# Side-chain swaps in a minibinder against a peptidylprolyl isomerase

The starting design was an 88-residue minibinder that laid three strands against a peptidylprolyl isomerase from Chlamydomonadales. All structures and outcomes here are computed predictions, unverified by experiment.

Target sequence: MALLQTRSVVARCSTAARRAAPARLLSVRTYAADGLTTSKSGLQWKDVEEGTGPAPAKGSTIRCHYNGRLTNGTVFDSSYQRGRPLSFQIGVGQVIKGWDMGILGAEDIPPMKEGGKRLLVIPPELGYGARGAGGVIPPNATLEFDVELLGRK

Starting binder: MSEKLRRLEKKNFKILKEKGKEFGIEVLEAYLYEKDENSLVLRAIVEFEGGEMPLYNVLNKKELEEEIFKKKARRIFKEAYEERLAKR

Co-folded model of the target and the binder:
Amino acid sequence: MALLQTRSVVARCSTAARRAAPARLLSVRTYAADGLTTSKSGLQWKDVEEGTGPAPAKGSTIRCHYNGRLTNGTVFDSSYQRGRPLSFQIGVGQVIKGWDMGILGAEDIPPMKEGGKRLLVIPPELGYGARGAGGVIPPNATLEFDVELLGRK
Amino acid sequence: MSEKLRRLEKKNFKILKEKGKEFGIEVLEAYLYEKDENSLVLRAIVEFEGGEMPLYNVLNKKELEEEIFKKKARRIFKEAYEERLAKR
Repeated sequence: MALLQTRSVVARCSTAARRAAPARLLSVRTYAADGLTTSKSGLQWKDVEEGTGPAPAKGSTIRCHYNGRLTNGTVFDSSYQRGRPLSFQIGVGQVIKGWDMGILGAEDIPPMKEGGKRLLVIPPELGYGARGAGGVIPPNATLEFDVELLGRK
Repeated sequence: MSEKLRRLEKKNFKILKEKGKEFGIEVLEAYLYEKDENSLVLRAIVEFEGGEMPLYNVLNKKELEEEIFKKKARRIFKEAYEERLAKR
């Protein structure tokens, strides 16, 4: 079976006896690649679903669900797998800088609203840096997060 | 994911909680999942300075043996505590 290559899609091969399962399977994409806005800090973000509730206030305790991935697709953590959101103070450095900026907002990043879902792509300087974390997050890792802002505690 | 996320066994969870307390860190939950043939990932959720935060650490499977795990746990929390001090 020929190796599927998604980067340089060439339409000419379709009639060449590819017994495609439904073509839609070939177009499945993660949110990480498309529609991202890049901020001045290098933090990238995309609203998957805009919330209808208020934006969080700096220093308030909020609850979030999340999936955390490395760029190779490895999920290193998920609050959904644990069945309980993370509860923390936003904007005070209790979490990595990319979360403070990506959830509370920054000059060129609107705040999330409660009920919202946002994809964050966090460069290492806003994450765990050159040090990484416990052998799980490698040095200089870019991190991808699905973040769901549930509300205040 | 279909990865095998499982709770840390009661004995080692007690050890983890005890070692966390030595540094003012309260362990709320702890889980293991397989990384590869010889390795596991420890995911802990802890409370420290009024907020919850995750801790991640790779373990060799033999580090789950009680005496080895005590030393590993102490090291994990010593490093976490020192990182927080360096931020101040």

On the binder's third strand, Glu52 and Val58 made backbone hydrogen bonds with target Ser87 and Gly134, while Tyr56 nestled among target Phe76, Asp77, Val136 and Ile137. Binder Glu29 and Glu52 formed salt bridges with target Arg84, and binder Arg43 with target Asp77. Each variant was built on the best design so far, called the template.

## p.Met53Gln and p.Asn60Ser

Binder Met53, on the third strand, grazed target Leu86 and Gln94; loop residue Asn60 had no lasting contact. On this prediction, the swaps would make binding stronger, and they entered the template. The binder shifted position, but neither residue gained contacts that explained the improvement.

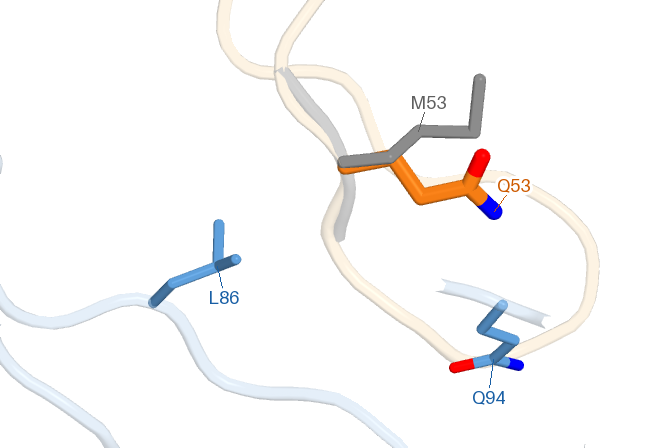
Binder p.Met53Gln beside target Leu86 and Gln94, with the old side chain gray, the new one orange and target residues blue. The close-ups each come from a single predicted structure, whose polar contacts are dashed; the text counts only contacts that most of the models share.

## p.Glu29Lys, p.Tyr33Glu and p.Phe48Ala

In the binder's strands, Glu29 paired with target Arg84, Tyr33 brushed target Val75 and Phe76, and Phe48 skimmed target Gln94. Predicted affinity fell far below that of the template, which was kept. The variant could not be placed reliably. Lysine facing arginine may have caused repulsion, though that swap was not isolated.

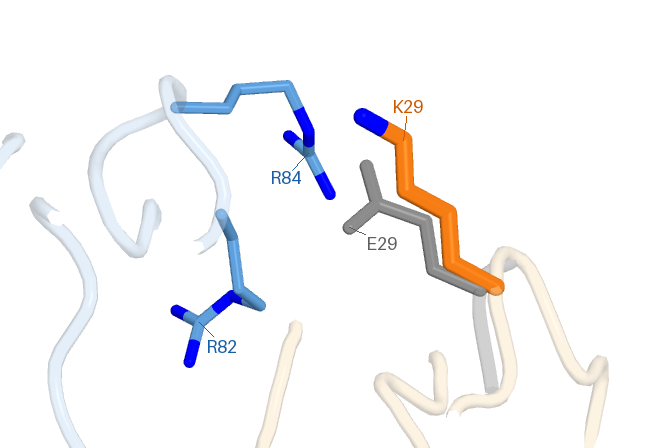
Binder p.Glu29Lys, overlaid on the template's pose, with target Arg82 and Arg84.

## p.Ile45Val and p.Gly51Arg

The binder's second-strand Ile45 rested against target Arg82 and Leu86, while third-strand Gly51 grazed target Ser87, Phe88 and Gln94. Per the model, these swaps probably impaired recognition severely, and they were dropped. No dependable arrangement emerged; lost packing at position 45 or crowding at 51 could have been responsible.

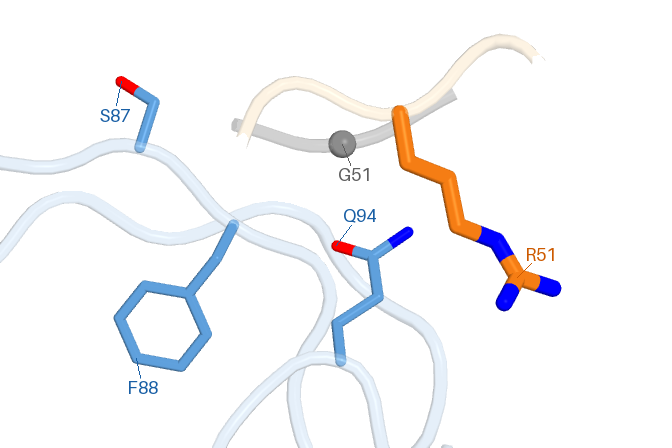
Binder p.Gly51Arg with target Ser87, Phe88 and Gln94.

## p.Tyr31Asn and p.Asn38Asp

Binder Tyr31, on the first strand, leaned on target Arg82; loop residue Asn38 had no stable partner. The variant likely ranked alongside the template, which stayed. Asn31 scarcely reached target Arg82, but binder Glu29 now packed against that arginine, perhaps compensating.

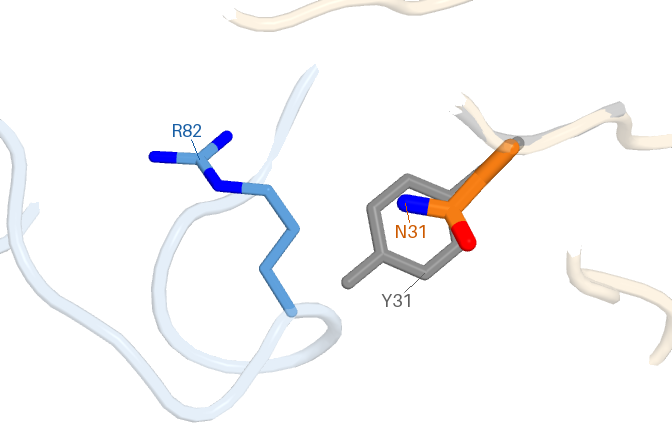
Binder p.Tyr31Asn with target Arg82.

## p.Val41Ala and p.Glu52Asp

The binder's second-strand Val41 met target Val136, and Glu52 engaged target Arg84, Leu86 and Ser87. These swaps were predicted to weaken binding and were discarded. Ala41 hardly reached target Val136. Asp52 kept its backbone pairing but lost the salt bridge and another hydrogen bond to target Ser87. Both swaps preserved chemistry while shortening the side chain, suggesting that reach mattered.

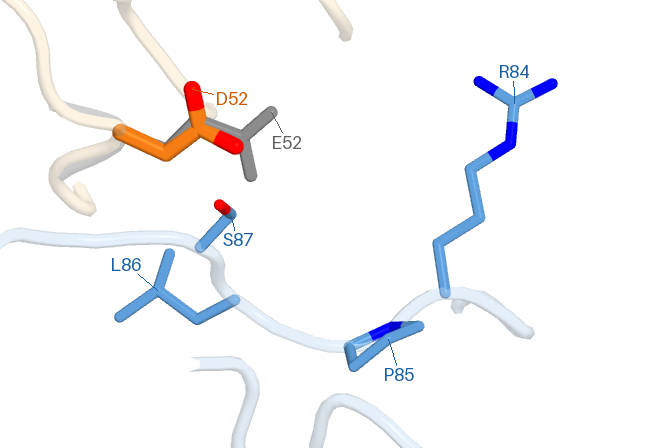
Binder p.Glu52Asp with target Arg84, Pro85, Leu86 and Ser87.

## p.Gly20Ala, p.Tyr31Asn and p.Glu49Asp

In the binder, first-helix Gly20 had no lasting contact, Tyr31 lay against target Arg82, and loop residue Glu49 hydrogen-bonded through its backbone to target Gln94. Modelled affinity diminished, so the template stood. Asp49 kept that bond, Asn31 lost contact, and the binder shifted. Since Asn31 had been tolerated earlier, the other swaps or their combination with it may have been responsible.

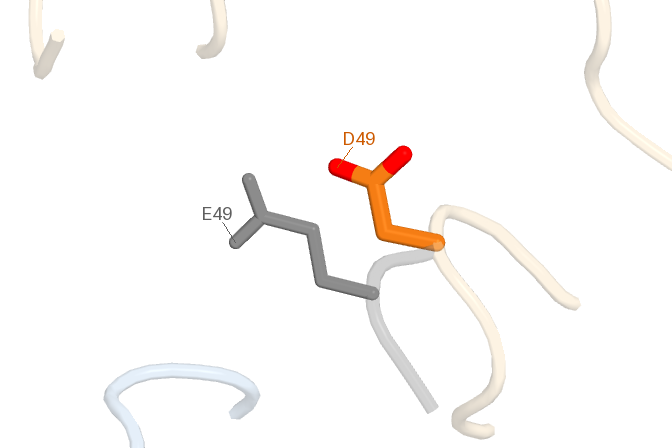
Binder p.Glu49Asp, with no target residue near enough to draw.

## p.Arg43Lys, p.Glu52Asp and p.Gln53Glu

The binder's second-strand Arg43 bonded to target Phe76, Asp77 and Gln81. Glu52 held target Arg84 and Ser87, and Gln53 brushed target Leu86 and Gln94. The model indicated greatly impaired recognition, and the swaps were rejected. Without a reliable placement the cause remained unclear, although Asp52 had now appeared in two poorer variants.

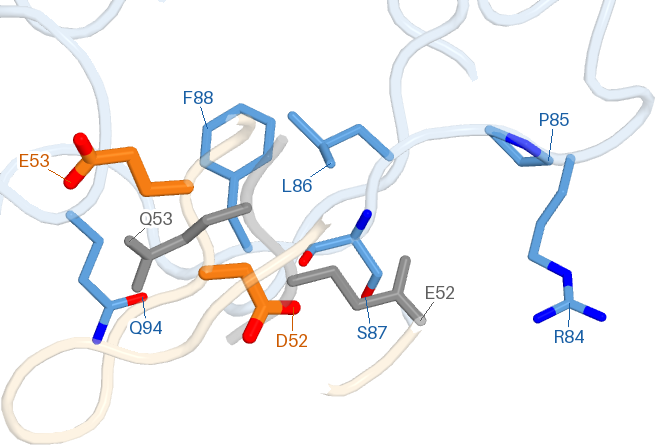
Binder p.Glu52Asp and p.Gln53Glu with target Arg84 through Phe88 and Gln94.

## p.Lys87Arg

Binder Lys87, on the second helix, lightly touched target Gly93. With p.Lys87Arg, the binder likely ranked above the template, and replaced it. Arg87 hydrogen-bonded to the backbone of target Gly93, plausibly because its longer side chain brought a donor within reach of the carbonyl.

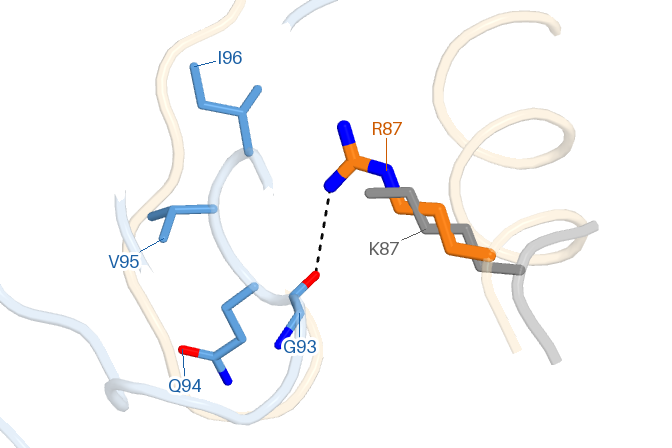
Binder p.Lys87Arg with target Gly93, Gln94, Val95 and Ile96.

## p.Leu5Trp, p.Arg43Tyr and p.Glu83Asn

Binder Leu5, in the N-terminal loop, rested on target Gln81, and Arg43 bonded to target Asp77 and Gln81. Second-helix Glu83 had no stable contact in this template. On this prediction, binding would be much weaker, so nothing was kept. Tyr43 hydrogen-bonded to target Phe76 and Asn83 to target Arg131, but positions 5 and 43 both left target Gln81. That may have hurt, as may losing the salt bridge and binder Arg87's hydrogen bond.

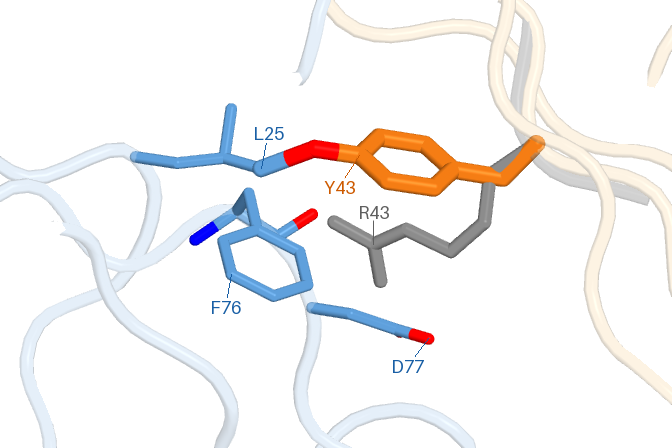
Binder p.Arg43Tyr with target Leu25, Phe76 and Asp77, the old binder overlaid on the new pose.

## p.Tyr31Phe, p.Arg43Lys and p.Gly50Asp

Binder Tyr31 contacted target Arg82, Arg43 held target Asp77 and Gln81, and loop residue Gly50 skimmed target Gln94. Computed affinity dropped sharply, leaving the template unchanged. Phe31 kept its packing, Lys43 lost both partners, and Asp50 made only glancing contacts. Positive charge alone apparently could not reproduce arginine's contacts, though replacing a flexible glycine may also have cost something.

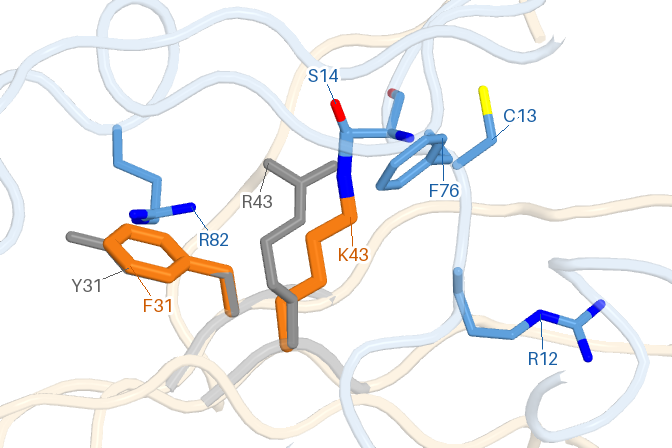
Binder p.Arg43Lys and p.Tyr31Phe near target Phe76 and Arg82, the old binder overlaid on the new pose.

## p.Met1Val, p.Glu29Gly and p.Arg43Ser

Binder Met1 lay against target Gln81, while Glu29 and Arg43 formed salt bridges with target Arg84 and Asp77. Per the model, recognition probably suffered badly, and the variant was set aside. Val1 and Gly29 lost contact, Ser43 only brushed target Arg82, and the binder moved. Shrinking three interface residues together plausibly left this patch unsupported.

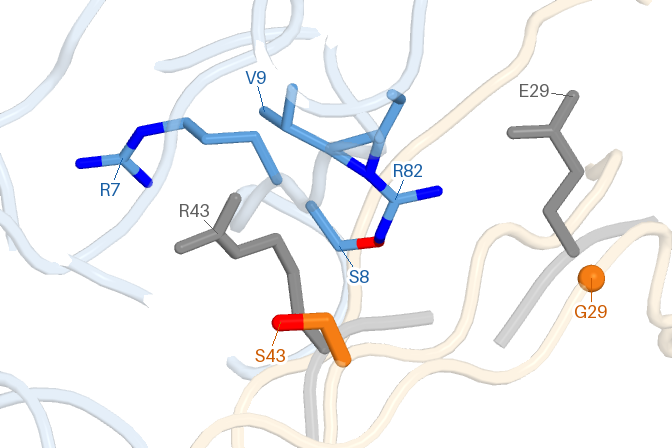
Binder p.Arg43Ser and p.Glu29Gly with target Arg7, Ser8, Val9 and Arg82, the old binder overlaid on the new pose.

## p.Ser2Asp, p.Glu3Leu and p.Arg43Ile

The binder's N-terminal Ser2 and Glu3 had no lasting contacts; Arg43 bonded to target Asp77 and Gln81. With these swaps, the binder likely ranked far above the template, and took its place.

Leu3 settled against target Val75, Asp77 and Gln81, and the backbones of binder Met1 and Leu3 hydrogen-bonded to that glutamine, which Asp2 only grazed. Ile43 packed against target Asp77 without a salt bridge. Binder Leu5 and Tyr33 gained packing against target Arg82 and Phe76, although binder Ile45 and Asn57 lost some. Nonpolar packing and an anchored N-terminus may have more than replaced the charge pair, but no single swap could be credited.

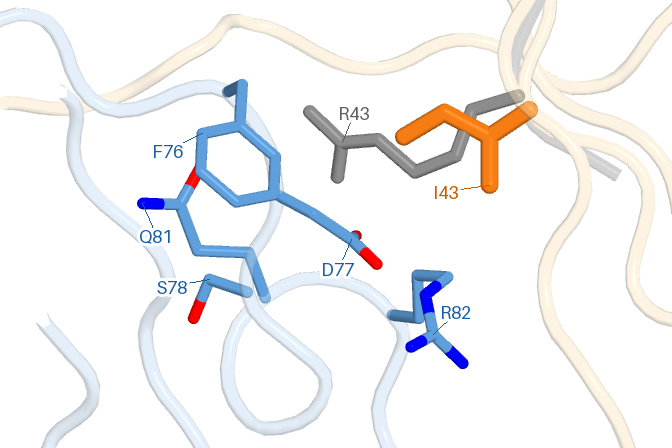
Binder p.Arg43Ile with target Phe76, Asp77, Ser78, Gln81 and Arg82.

## p.Asp2Thr, p.Gly51Leu and p.Gln53Phe

Binder Asp2 brushed target Gln81, Gly51 skimmed target Ser87, Phe88 and Gln94, and Gln53 now rested on target Gln94. The prediction was for much weaker binding, so the template stayed. Leu51 took over the packing against target Gln94 from position 53, while binder Met1, Glu49 and Glu52 lost backbone hydrogen bonds. Added bulk may have pried the third strand away.

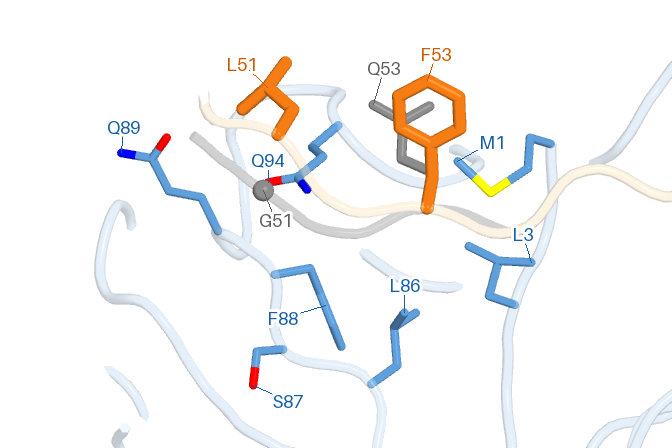
Binder p.Gln53Phe and p.Gly51Leu near target Leu86 through Gln89 and Gln94.

## p.Leu64Phe and p.Tyr81His

Neither binder Leu64, in a loop, nor Tyr81, on the second helix, steadily touched the target. Predicted affinity was retained, and the template was left alone. The replacements also stayed out of contact, which probably explained the tie.

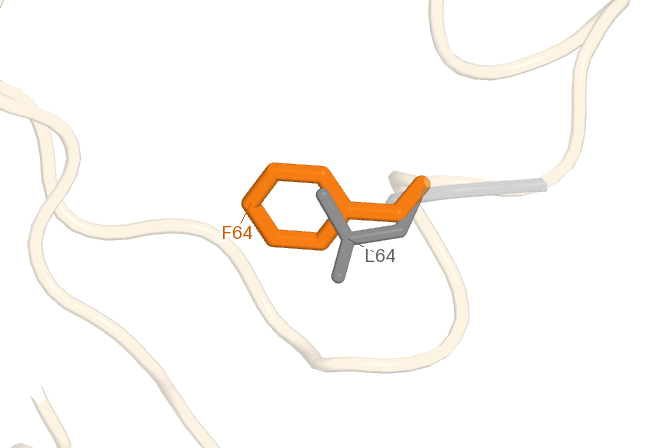
Binder p.Leu64Phe, with no target residue near enough to draw.

## p.Ile43Leu

Binder Ile43 sat against target Asp77. Per the model, p.Ile43Leu probably left recognition intact, and isoleucine stayed. Leu43 kept that contact and added target Arg82, suggesting that either aliphatic shape fitted and that an extra contact need not help.

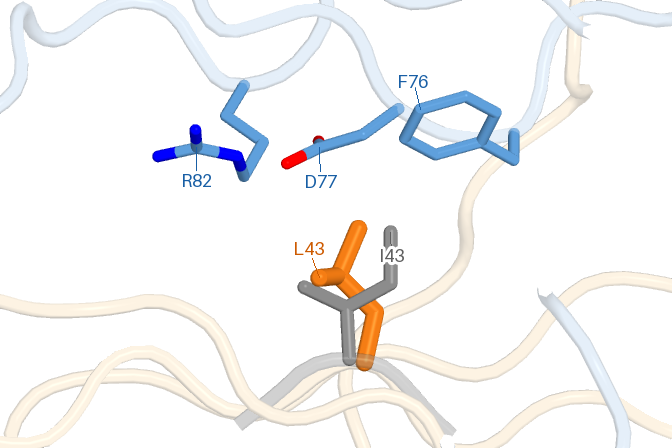
Binder p.Ile43Leu with target Phe76, Asp77 and Arg82.

## p.Glu9Asp

Binder loop residue Glu9 had no stable target partner. With p.Glu9Asp, the binder likely ranked level with the template, which was kept. Asp9 found no partner either, consistent with a position outside the interface.

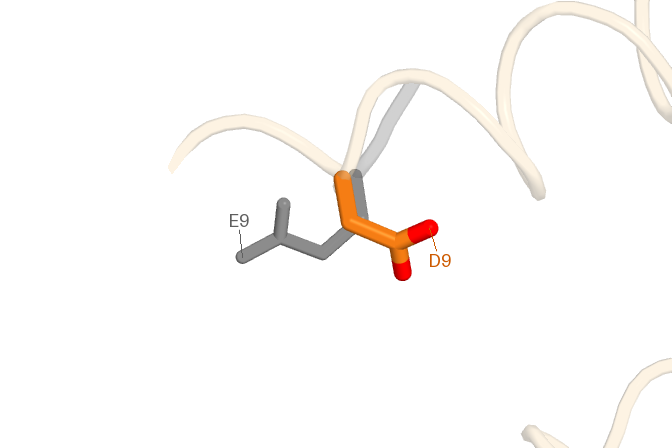
Binder p.Glu9Asp, with no target residue in drawing range.

## The resulting design and what the target wants

The best design carried p.Ser2Asp, p.Glu3Leu, p.Arg43Ile, p.Met53Gln, p.Asn60Ser and p.Lys87Arg. It ranked far above the start, with a confidently predicted interface.

Final binder: MDLKLRRLEKKNFKILKEKGKEFGIEVLEAYLYEKDENSLVLIAIVEFEGGEQPLYNVLSKKELEEEIFKKKARRIFKEAYEERLARR

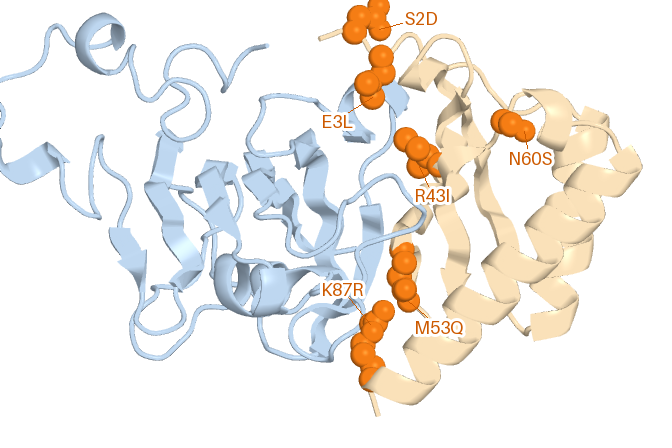
The whole final complex, target pale blue and binder pale orange, with side chains changed from the start as orange spheres.

The predictions favor a binder that covers target Val75 through Arg82 with aliphatic side chains at positions 3, 5, 43 and 45, backed by Tyr33 and Tyr56. Isoleucine or leucine suits position 43, while position 31 appears more forgiving. They also favor binder glutamates at 29 and 52 facing target Arg84, Gln53 beside target Gln94, and Val41 against target Val136. Backbone bonds from binder positions 49, 52 and 58 complete the interface. Arginine is preferred to lysine at binder position 87, although its hydrogen bond was not among the final contacts.

The models argue against bulk at binder position 51, shorter side chains at 41, 45 or 52, removal of the acid at 29, and lysine, tyrosine or serine at 43. Each of these cautions comes from combined swaps, so individual blame remains uncertain.